# Reshaping a minibinder against a putative pre-16S rRNA nuclease

The target is a putative pre-16S rRNA nuclease from a Gammaproteobacteria bacterium.

Target sequence: MSLIEAVARPLVVLGFDYGLRRIGVAVGQMITGTATPLETLEQHAGKIDWDGIEAQVNAWNPDAFVVGLPGGPPDAARELKTAIGDFRRALAARFERPTHTIDEAYTSIEAYHHIKTNRQNARAHRRANPGSVHPERMNKGAIDKVAAAILLEAWMTDARSRQRP

Starting binder: NEEERRRREEYEALAREALKSFQRLARLLRKLSPEEREKLYKKFEPDLKEIEKEPDPEEFARKQHEVFNKIKKTLQQ

Predicted structure:
């Protein structure tokens, strides 16, 4: 975070869970440090849906962006990490706003389960679980935008704590 | 299943209203200095943390809307 960003704190932030096939999008607000999943954007032949991203930027006028960095084996994610780097550069160039990252290791599965339970209504989630849903496919689609919300909340928590108690 | 769909639709509608309410609040908040924003965060932090733990989506949206309205009133004085 630059000195300029330390003086002018963002109020609205968009978070992205970038994948080679889909991008999860969430919006966060620094008052509560809470995020809301917005949508999952499909990519076609490696082409980013910039119209979809621009629609979200126009709707929310975010002060900054946050992009998740993948965890896992160092070499297994090389193509994805390169694509994320390109995505971050394109975001900054198109919209001229600070673009931050958050390591997915900070977003632990435990935090993901907590947010999913609170946001999706624990009762409805529990009822829908036993077999009416193909977990991997439908959870992957829902997971992308929820993952964006999880990483964004982790980033906001860290950013807010750096402002002093 | 019909009850589940109705609940999901209600949650989505309430979430959209909360986001719209926040957009208006954000415009007001952008006029504040960093010091004024931090003071506001501290003042309303307990209220906002309490609504994070509300499991019922309709009550979550109502409580968040009430707190956002309180913040707006404070900023418009």
């Amino acid at each position: 975070m630059s000195l300029i960003e330390a003086v002018a704190r963002p109020l609205v932030v968009l978070g992205f869970d970038y994948g080679l096939r889909r991008i999860g999008v969430a919006v966060g607000q620094m008052i509560t440090g809470t995020a809301t999943p917005l949508e999952t954007l499909e990519q076609h032949a490696g082409k980013i849906d910039w119209d979809g991203i621009e629609a979200q930027v126009n709707a929310w006028n975010p002060d900054a962006f946050v992009v998740g960095l993948p965890g896992g084996p160092p070499d297994a994610a090389r193509e994805l990490k390169t694509a994320i780097g390109d995505f971050r550069r394109a975001l900054a160039a198109r919209f001229e706003r600070p673009t931050h990252t958050i390591d997915e290791a900070y977003t632990s599965i435990e935090a993901y389960h907590h947010i999913k339970t609170n946001r999706q209504n624990a009762r409805a989630h529990r009822r829908a679980n036993p077999g009416s849903v193909h977990p991997e496919r439908m959870n992957k689609g829902a997971i992308d935008k929820v993952a964006a919300a999880i990483l964004l909340e982790a980033w906001m928590t860290d950013a807010r704590s750096r402002q002093r108690p | 299943n019909e009850e589940e769909r109705r609940r999901r639709e209600e949650y989505e509608a309430l979430a959209r209203e909360a986001l719209k309410s926040f957009q208006r609040l954000a415009r007001l908040l952008r006029k504040l200095s960093p010091e004024e924003r931090e003071k506001l965060y501290k003042k309303f932090e307990p209220d906002l943390k309490e609504i994070e733990k509300e499991p019922d989506p309709e009550e979550f949206a109502r409580k968040q809307h009430e707190v956002f309205n309180k913040i707006k009133k404070t900023l418009q004085q």

All structures and binding outcomes here are computed, and none has been measured.

## Binder helices 1 and 2

In the R30L and E52D variant, the predicted bond with the target is weaker than in the parent sequence, here the starting binder. Helix 1 trades a positive charge for leucine, and an acidic side chain in helix 2 shortens. Neither design settles into a reliable pose, so contacts cannot explain the decline.

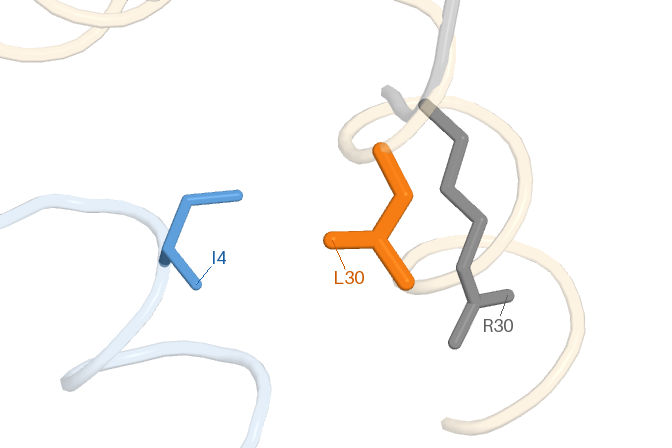
R30L near target Ile4, with the old binder overlaid on the new pose; close-ups show old side chains in gray, new ones in orange and target residues in blue. Dashes in these pictures mark polar contacts in a single prediction; a bond that most other predictions lack is treated as absent in the text.

L19H, E38D, Y41L and E52A: modelled binding deteriorates versus the parent sequence. The binder's placement remains uncertain, and no single swap can be blamed.

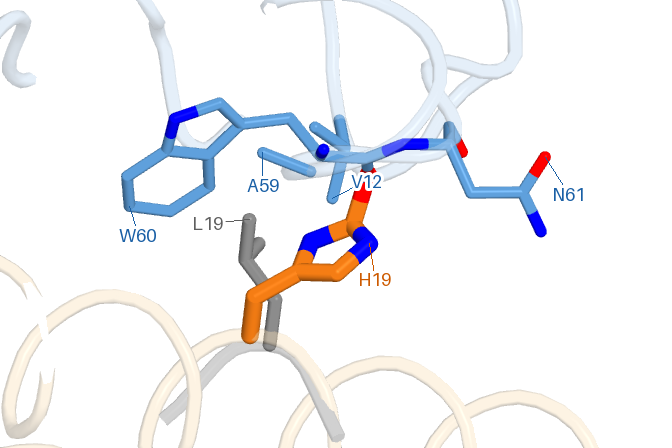
L19H with target Val12, Ala59, Trp60 and Asn61, the old binder overlaid on the new pose.

With P34L alone, the binder is predicted to outperform the parent sequence. A well-defined pose appears, with Leu34 in helix 2 resting against target Ala8. Leucine probably helps by reaching this small nonpolar residue, and it also suits helices better than proline does. The swap is carried forward.

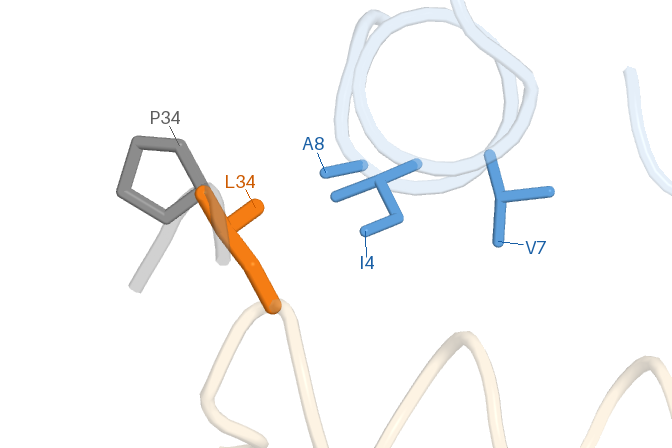
P34L beside target Ile4, Val7 and Ala8.

## Helix 3 and its neighbours

Combining L34Q, E38D, D56N and Q64L sharply decreases predicted affinity relative to the parent sequence, and the pose becomes uncertain. In the parent, Leu34 meets target Ala8, Glu38 meets Ile4 and the loop residue Asp56 grazes Ala122. Gln64 in helix 3 hydrogen-bonds to target Gln29 and Thr32, which leucine's side chain cannot do. Losing those bonds may contribute, as may making position 34 polar.

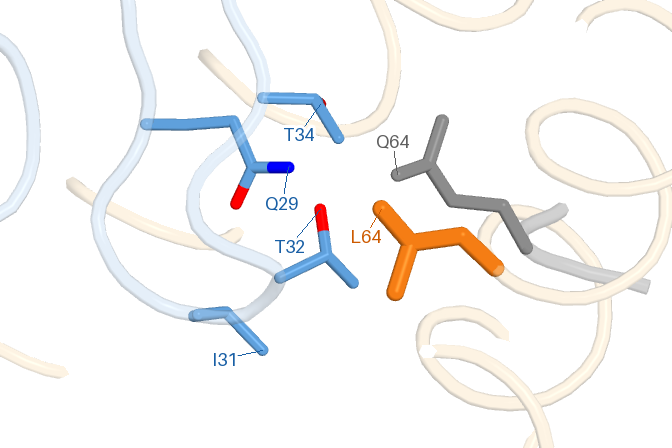
Q64L overlaid on the parent's pose, with target Gln29, Ile31, Thr32 and Thr34.

Following F22M, L34M, P55I and F68L, the complex shows impaired binding in the model and has no dependable pose. The parent's Phe22 lies against target Val12, Gln29 and Ile31, while Phe68 also touches Ile31. Replacing both rings may weaken that packing, but the residues facing target Ala8 (Leu34) and Ala122 (Pro55) change too.

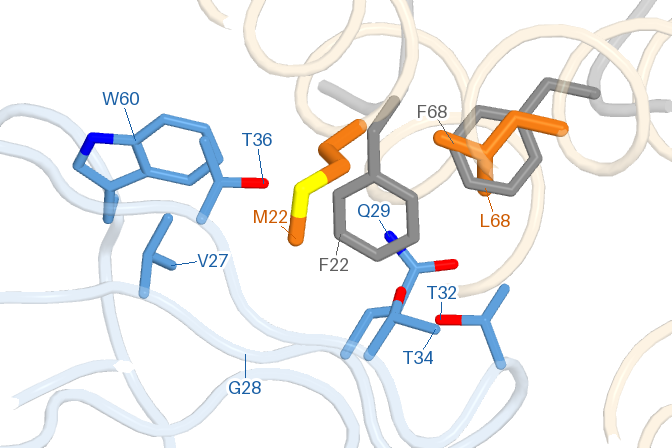
F22M and F68L with target residues including Val27, Gln29, Thr32 and Trp60.

## The target surface around Leu11 and Ile31

With F22Y and A26V, both in helix 1, predicted binding goes up. Tyr22 keeps the ring's contacts with target Gln29 and Ile31, and now meets Leu11 instead of Val12. It also hydrogen-bonds to the backbone of Leu11, Met30 and Ile31, an option its hydroxyl provides. Where Ala26 only brushed target Val12, the larger Val26 fits against both Leu11 and Val12.

The pose shifts, bringing binder Leu19 onto target Gln29 and taking Phe68 off Ile31. Either swap could account for the gain, and both join the parent sequence.

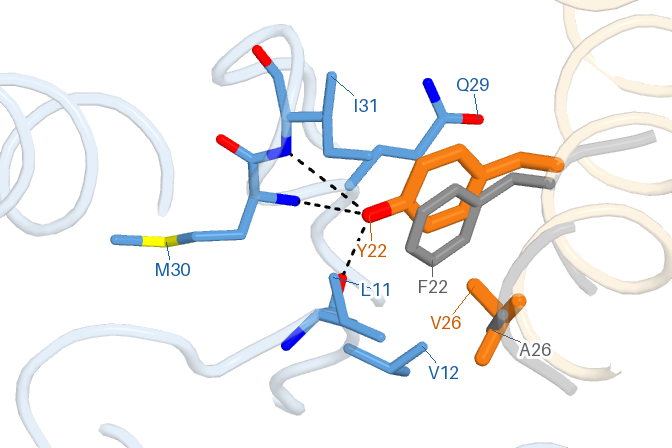
F22Y and A26V with target Leu11, Val12, Gln29, Met30 and Ile31.

In the Q23K, Y41L and V67L variant, the predicted bond with the target is much stronger than in the parent sequence. Tyr41 made no lasting contact, whereas Leu41 nestles against target Ile4, Ala8 and Ile31, an aliphatic patch well suited to leucine. Elsewhere on helix 2, Arg37 gains contact with target Leu11, Glu38 with Glu5 and Glu45 with Ile4.

Lys23 retains glutamine's hydrogen bond to the target's Ala59 backbone and its contact with Trp60, while Leu67 just reaches Thr32. Leu41 is the likeliest contributor, although it is not isolated here and also appeared in an earlier design that fared worse. All three swaps are kept.

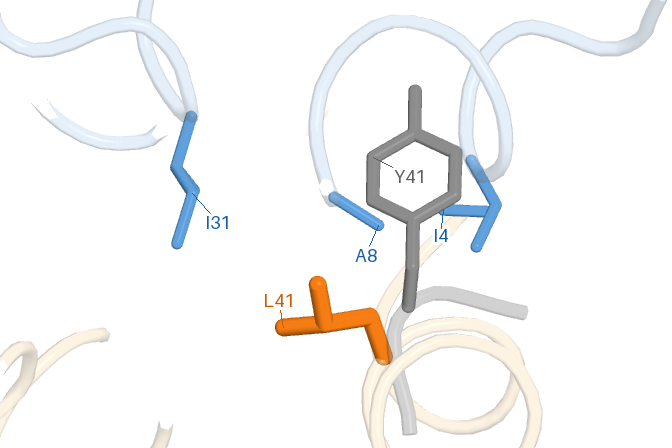
Y41L with target Ile4, Ala8 and Ile31, the old binder overlaid on the new pose.

L19R, L29A, E38M and E45A: computed binding deteriorates steeply versus the parent sequence, leaving no reliable pose. Leu19 sat against target Val27, Gln29, Thr36 and Trp60, where a long, charged arginine probably fits poorly. The alanines also trim side chains that touched target Leu11 and Ile4. Met38 removes a like-charge pairing with target Glu5, but any benefit is hidden.

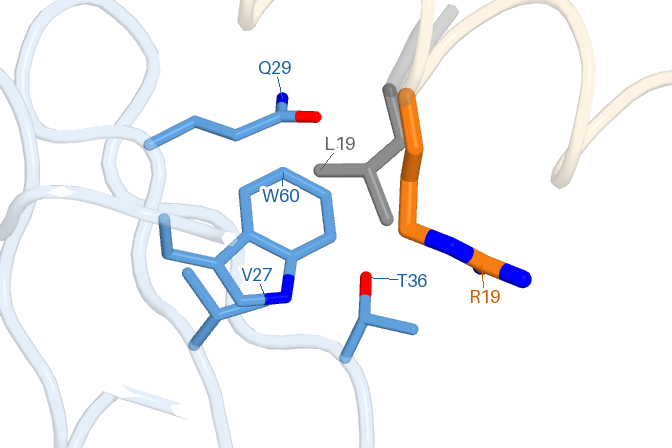
L19R overlaid on the parent's pose, with target Val27, Gln29, Thr36 and Trp60.

Given L19S, R37H, L41M and K42R, the binder is expected to underperform the parent sequence badly, and its placement is again unresolved. Serine is probably too small and polar to replace Leu19. Histidine may not reach the target's Ala8 backbone, to which Arg37 hydrogen-bonds. Leu41's packing is altered too, while Lys42 had only skimmed target Ile4.

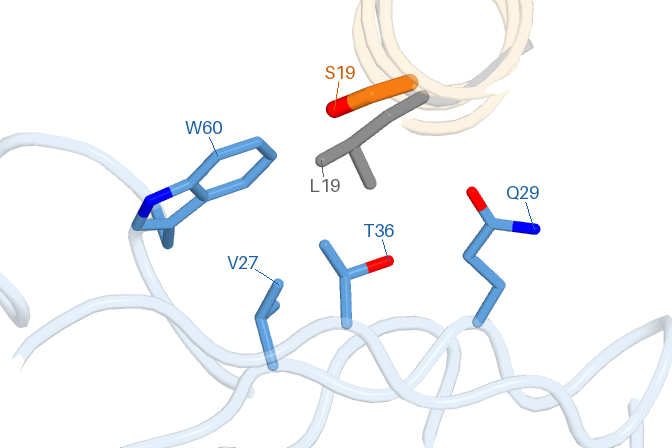
L19S overlaid on the parent's pose, with target Val27, Gln29, Thr36 and Trp60.

Placing Y22W and L34F on the binder greatly decreases predicted affinity relative to the parent sequence. The pose shifts, and Trp22 lacks tyrosine's backbone hydrogen bonds. It lies against target Val12, Val27, Gly28, Gln29 and Trp60, while binder Leu19 loses Val27 and Gln29, suggesting that the larger ring displaces it.

Phe34 moves from target Ala8 to Met1, Ala6 and Arg9, and binder Glu38 gains a salt bridge with Arg9. New contacts need not make up for the ones they replace.

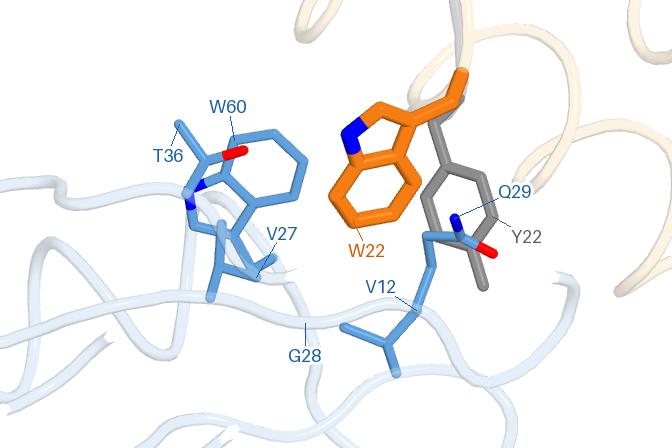
Y22W with target Val12, Val27, Gln29 and Trp60, the old binder overlaid on the new pose.

## The edges of the interface

Following N1L, A18L, L34W and F60Q, the complex shows essentially unchanged binding in the model. Trp34 leans on target Arg9 instead of Ala8, and Gln60 gives up phenylalanine's contact with Thr34. Leu1 newly grazes target His125, while Leu18 touches Gln29 as lightly as alanine did. Position 34 can apparently hold a large ring, which points toward Trp22 as the previous design's problem. The parent sequence stays.

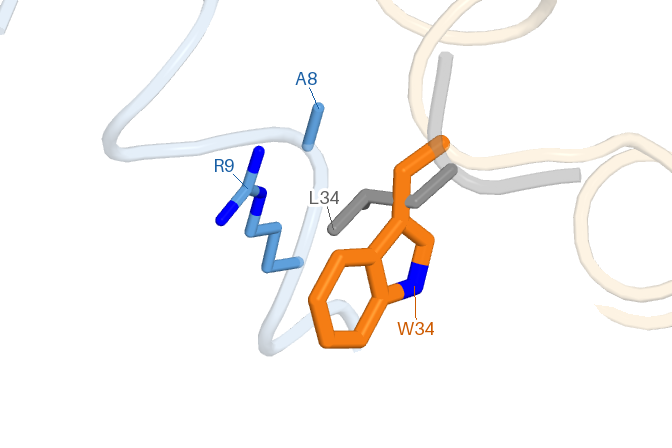
L34W beside target Ala8 and Arg9.

With R27K, E52G, A61Q and E66K, predicted binding goes up. Gly52 gives up a salt bridge with target Arg160, and binder Gln64 loses a hydrogen bond to Thr34, which Gln61 now brushes. Positions 27 and 66 make no persistent contact before or after. The contacts do not explain this gain, but all four swaps enter the parent sequence.

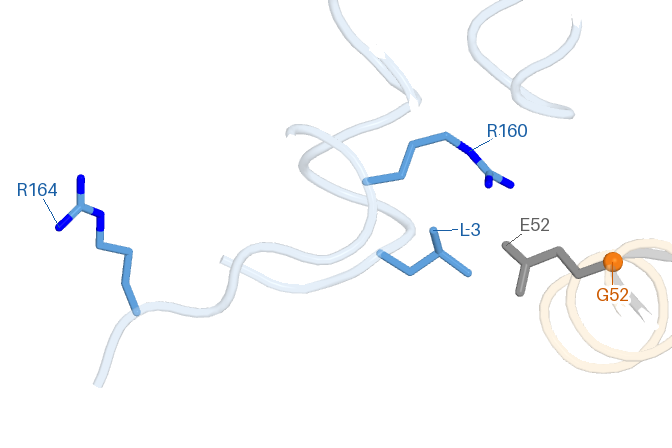
E52G with target Leu3, Arg160 and Arg164.

## The contact faces of helices 1 and 3

In the Y22H, V26K and F60T variant, the predicted bond with the target is far weaker than in the parent sequence, with no trustworthy pose. Histidine is probably too short to reproduce Tyr22's backbone hydrogen bonds, and lysine brings charge where Val26 met the target's nonpolar Leu11 and Val12. Losing Phe60 from target Thr34 seems less important, since the design with Gln60 held steady.

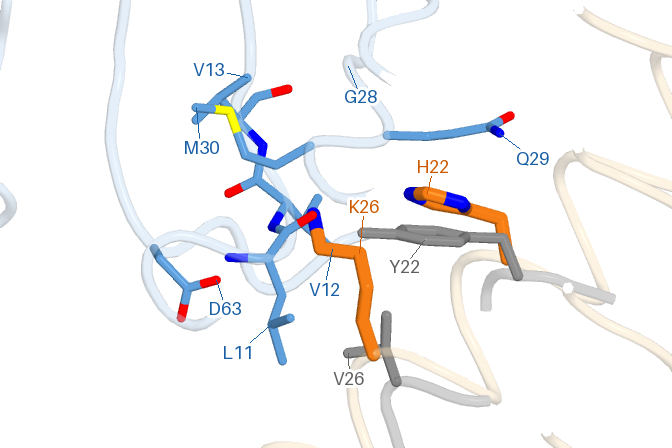
Y22H and V26K overlaid on the parent's pose, with target residues including Leu11, Val12, Gln29 and Met30.

L19A, R30K, L34M and F60Y: modelled binding deteriorates versus the parent sequence, and the pose shifts. Ala19 keeps only faint contact with target Thr36 and Trp60. Arg30 had hydrogen-bonded to the target's Asn61 backbone and formed a salt bridge with Asp63. Lys30 lies against Leu11 instead, so charge alone may not preserve those links. Met34 and Tyr60 both lose steady contact with the target.

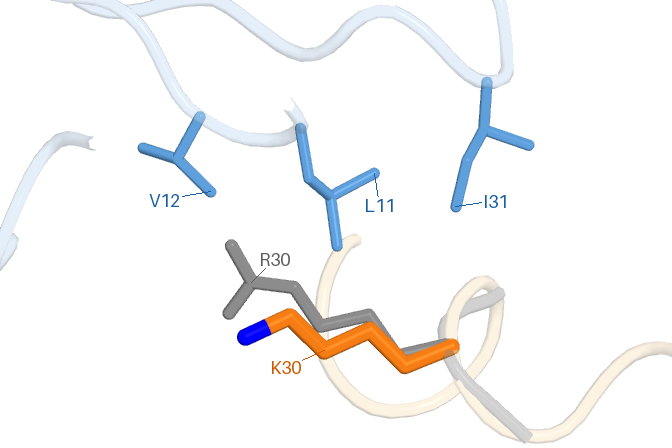
R30K with target Leu11, Val12 and Ile31, the old binder overlaid on the new pose.

Carrying F60R, Q64I and F68I in helix 3, the binder is predicted to underperform the parent sequence. Both isoleucines still touch target Thr32, but Ile64 cannot make glutamine's hydrogen bonds to Gln29 and Thr32, a plausible cause of the decline. Arg60 also lacks Phe60's contact with target Thr34.

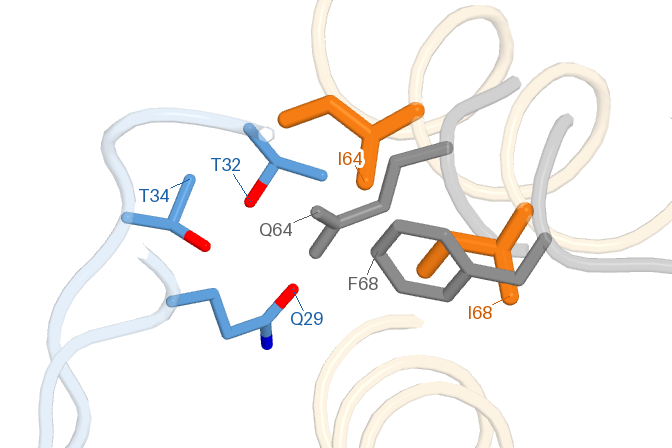
Q64I and F68I with target Gln29, Thr32 and Thr34.

Introducing R30Y, L48I, K49L and F68T markedly decreases computed affinity relative to the parent sequence, and the pose is no longer well defined. Tyrosine cannot replace Arg30's salt bridge with target Asp63. The other swaps alter residues that touched target Ile31 (Leu48), Leu3 (Lys49) and Thr32 (Phe68), so the cause may be shared.

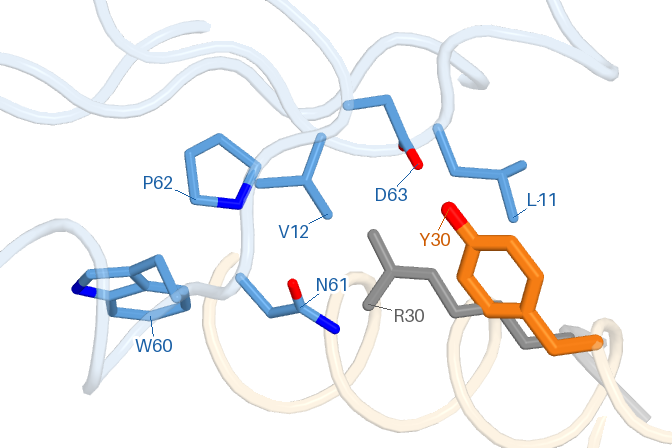
R30Y overlaid on the parent's pose, with target residues including Trp60, Asn61, Pro62 and Asp63.

## What this target wants

The best design carries F22Y, Q23K, A26V, R27K, P34L, Y41L, E52G, A61Q, E66K and V67L. It has a confidently modelled interface and is predicted to bind far better than the starting binder.

Final binder: NEEERRRREEYEALAREALKSYKRLVKLLRKLSLEEREKLLKKFEPDLKEIGKEPDPEEFQRKQHKLFNKIKKTLQQ

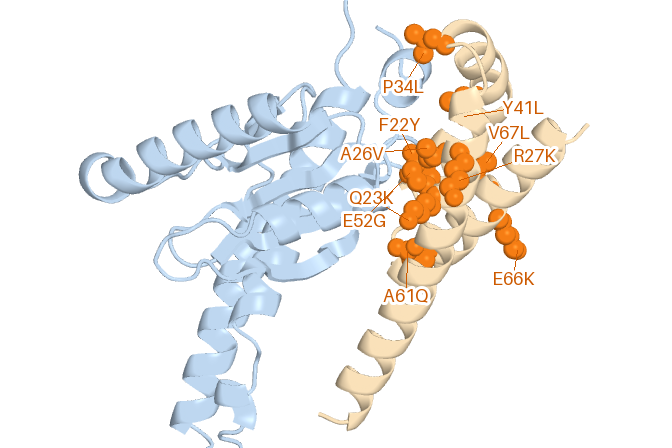
The final complex, with the target in pale blue, the binder in pale orange and side chains that differ from the start as orange spheres.

The predictions favor aliphatic side chains on the target's nonpolar patches: binder Leu19 against Val27 and Trp60, Val26 and Leu29 by Leu11, and Leu41 against Ile4, Ala8 and Ile31. Leucine is preferred to proline at position 34, the only swap tested alone, though tryptophan appears tolerable.

They also favor polar groups with the reach to meet specific partners, often in the target's backbone. Binder Tyr22 bonds to the backbone of Leu11, Met30 and Ile31, Lys23 to that of Ala59, and Arg37 to that of Ala8. Arg30 engages Asn61 and Asp63, and Gln64 engages Gln29 and Thr32. Phe60 and the salt bridge from position 52 look dispensable.

Although each was tried alongside other swaps, the predictions argue against shrinking Leu19, putting charge at 19 or 26, exchanging Tyr22 for tryptophan or histidine, replacing Arg30, or making position 64 nonpolar.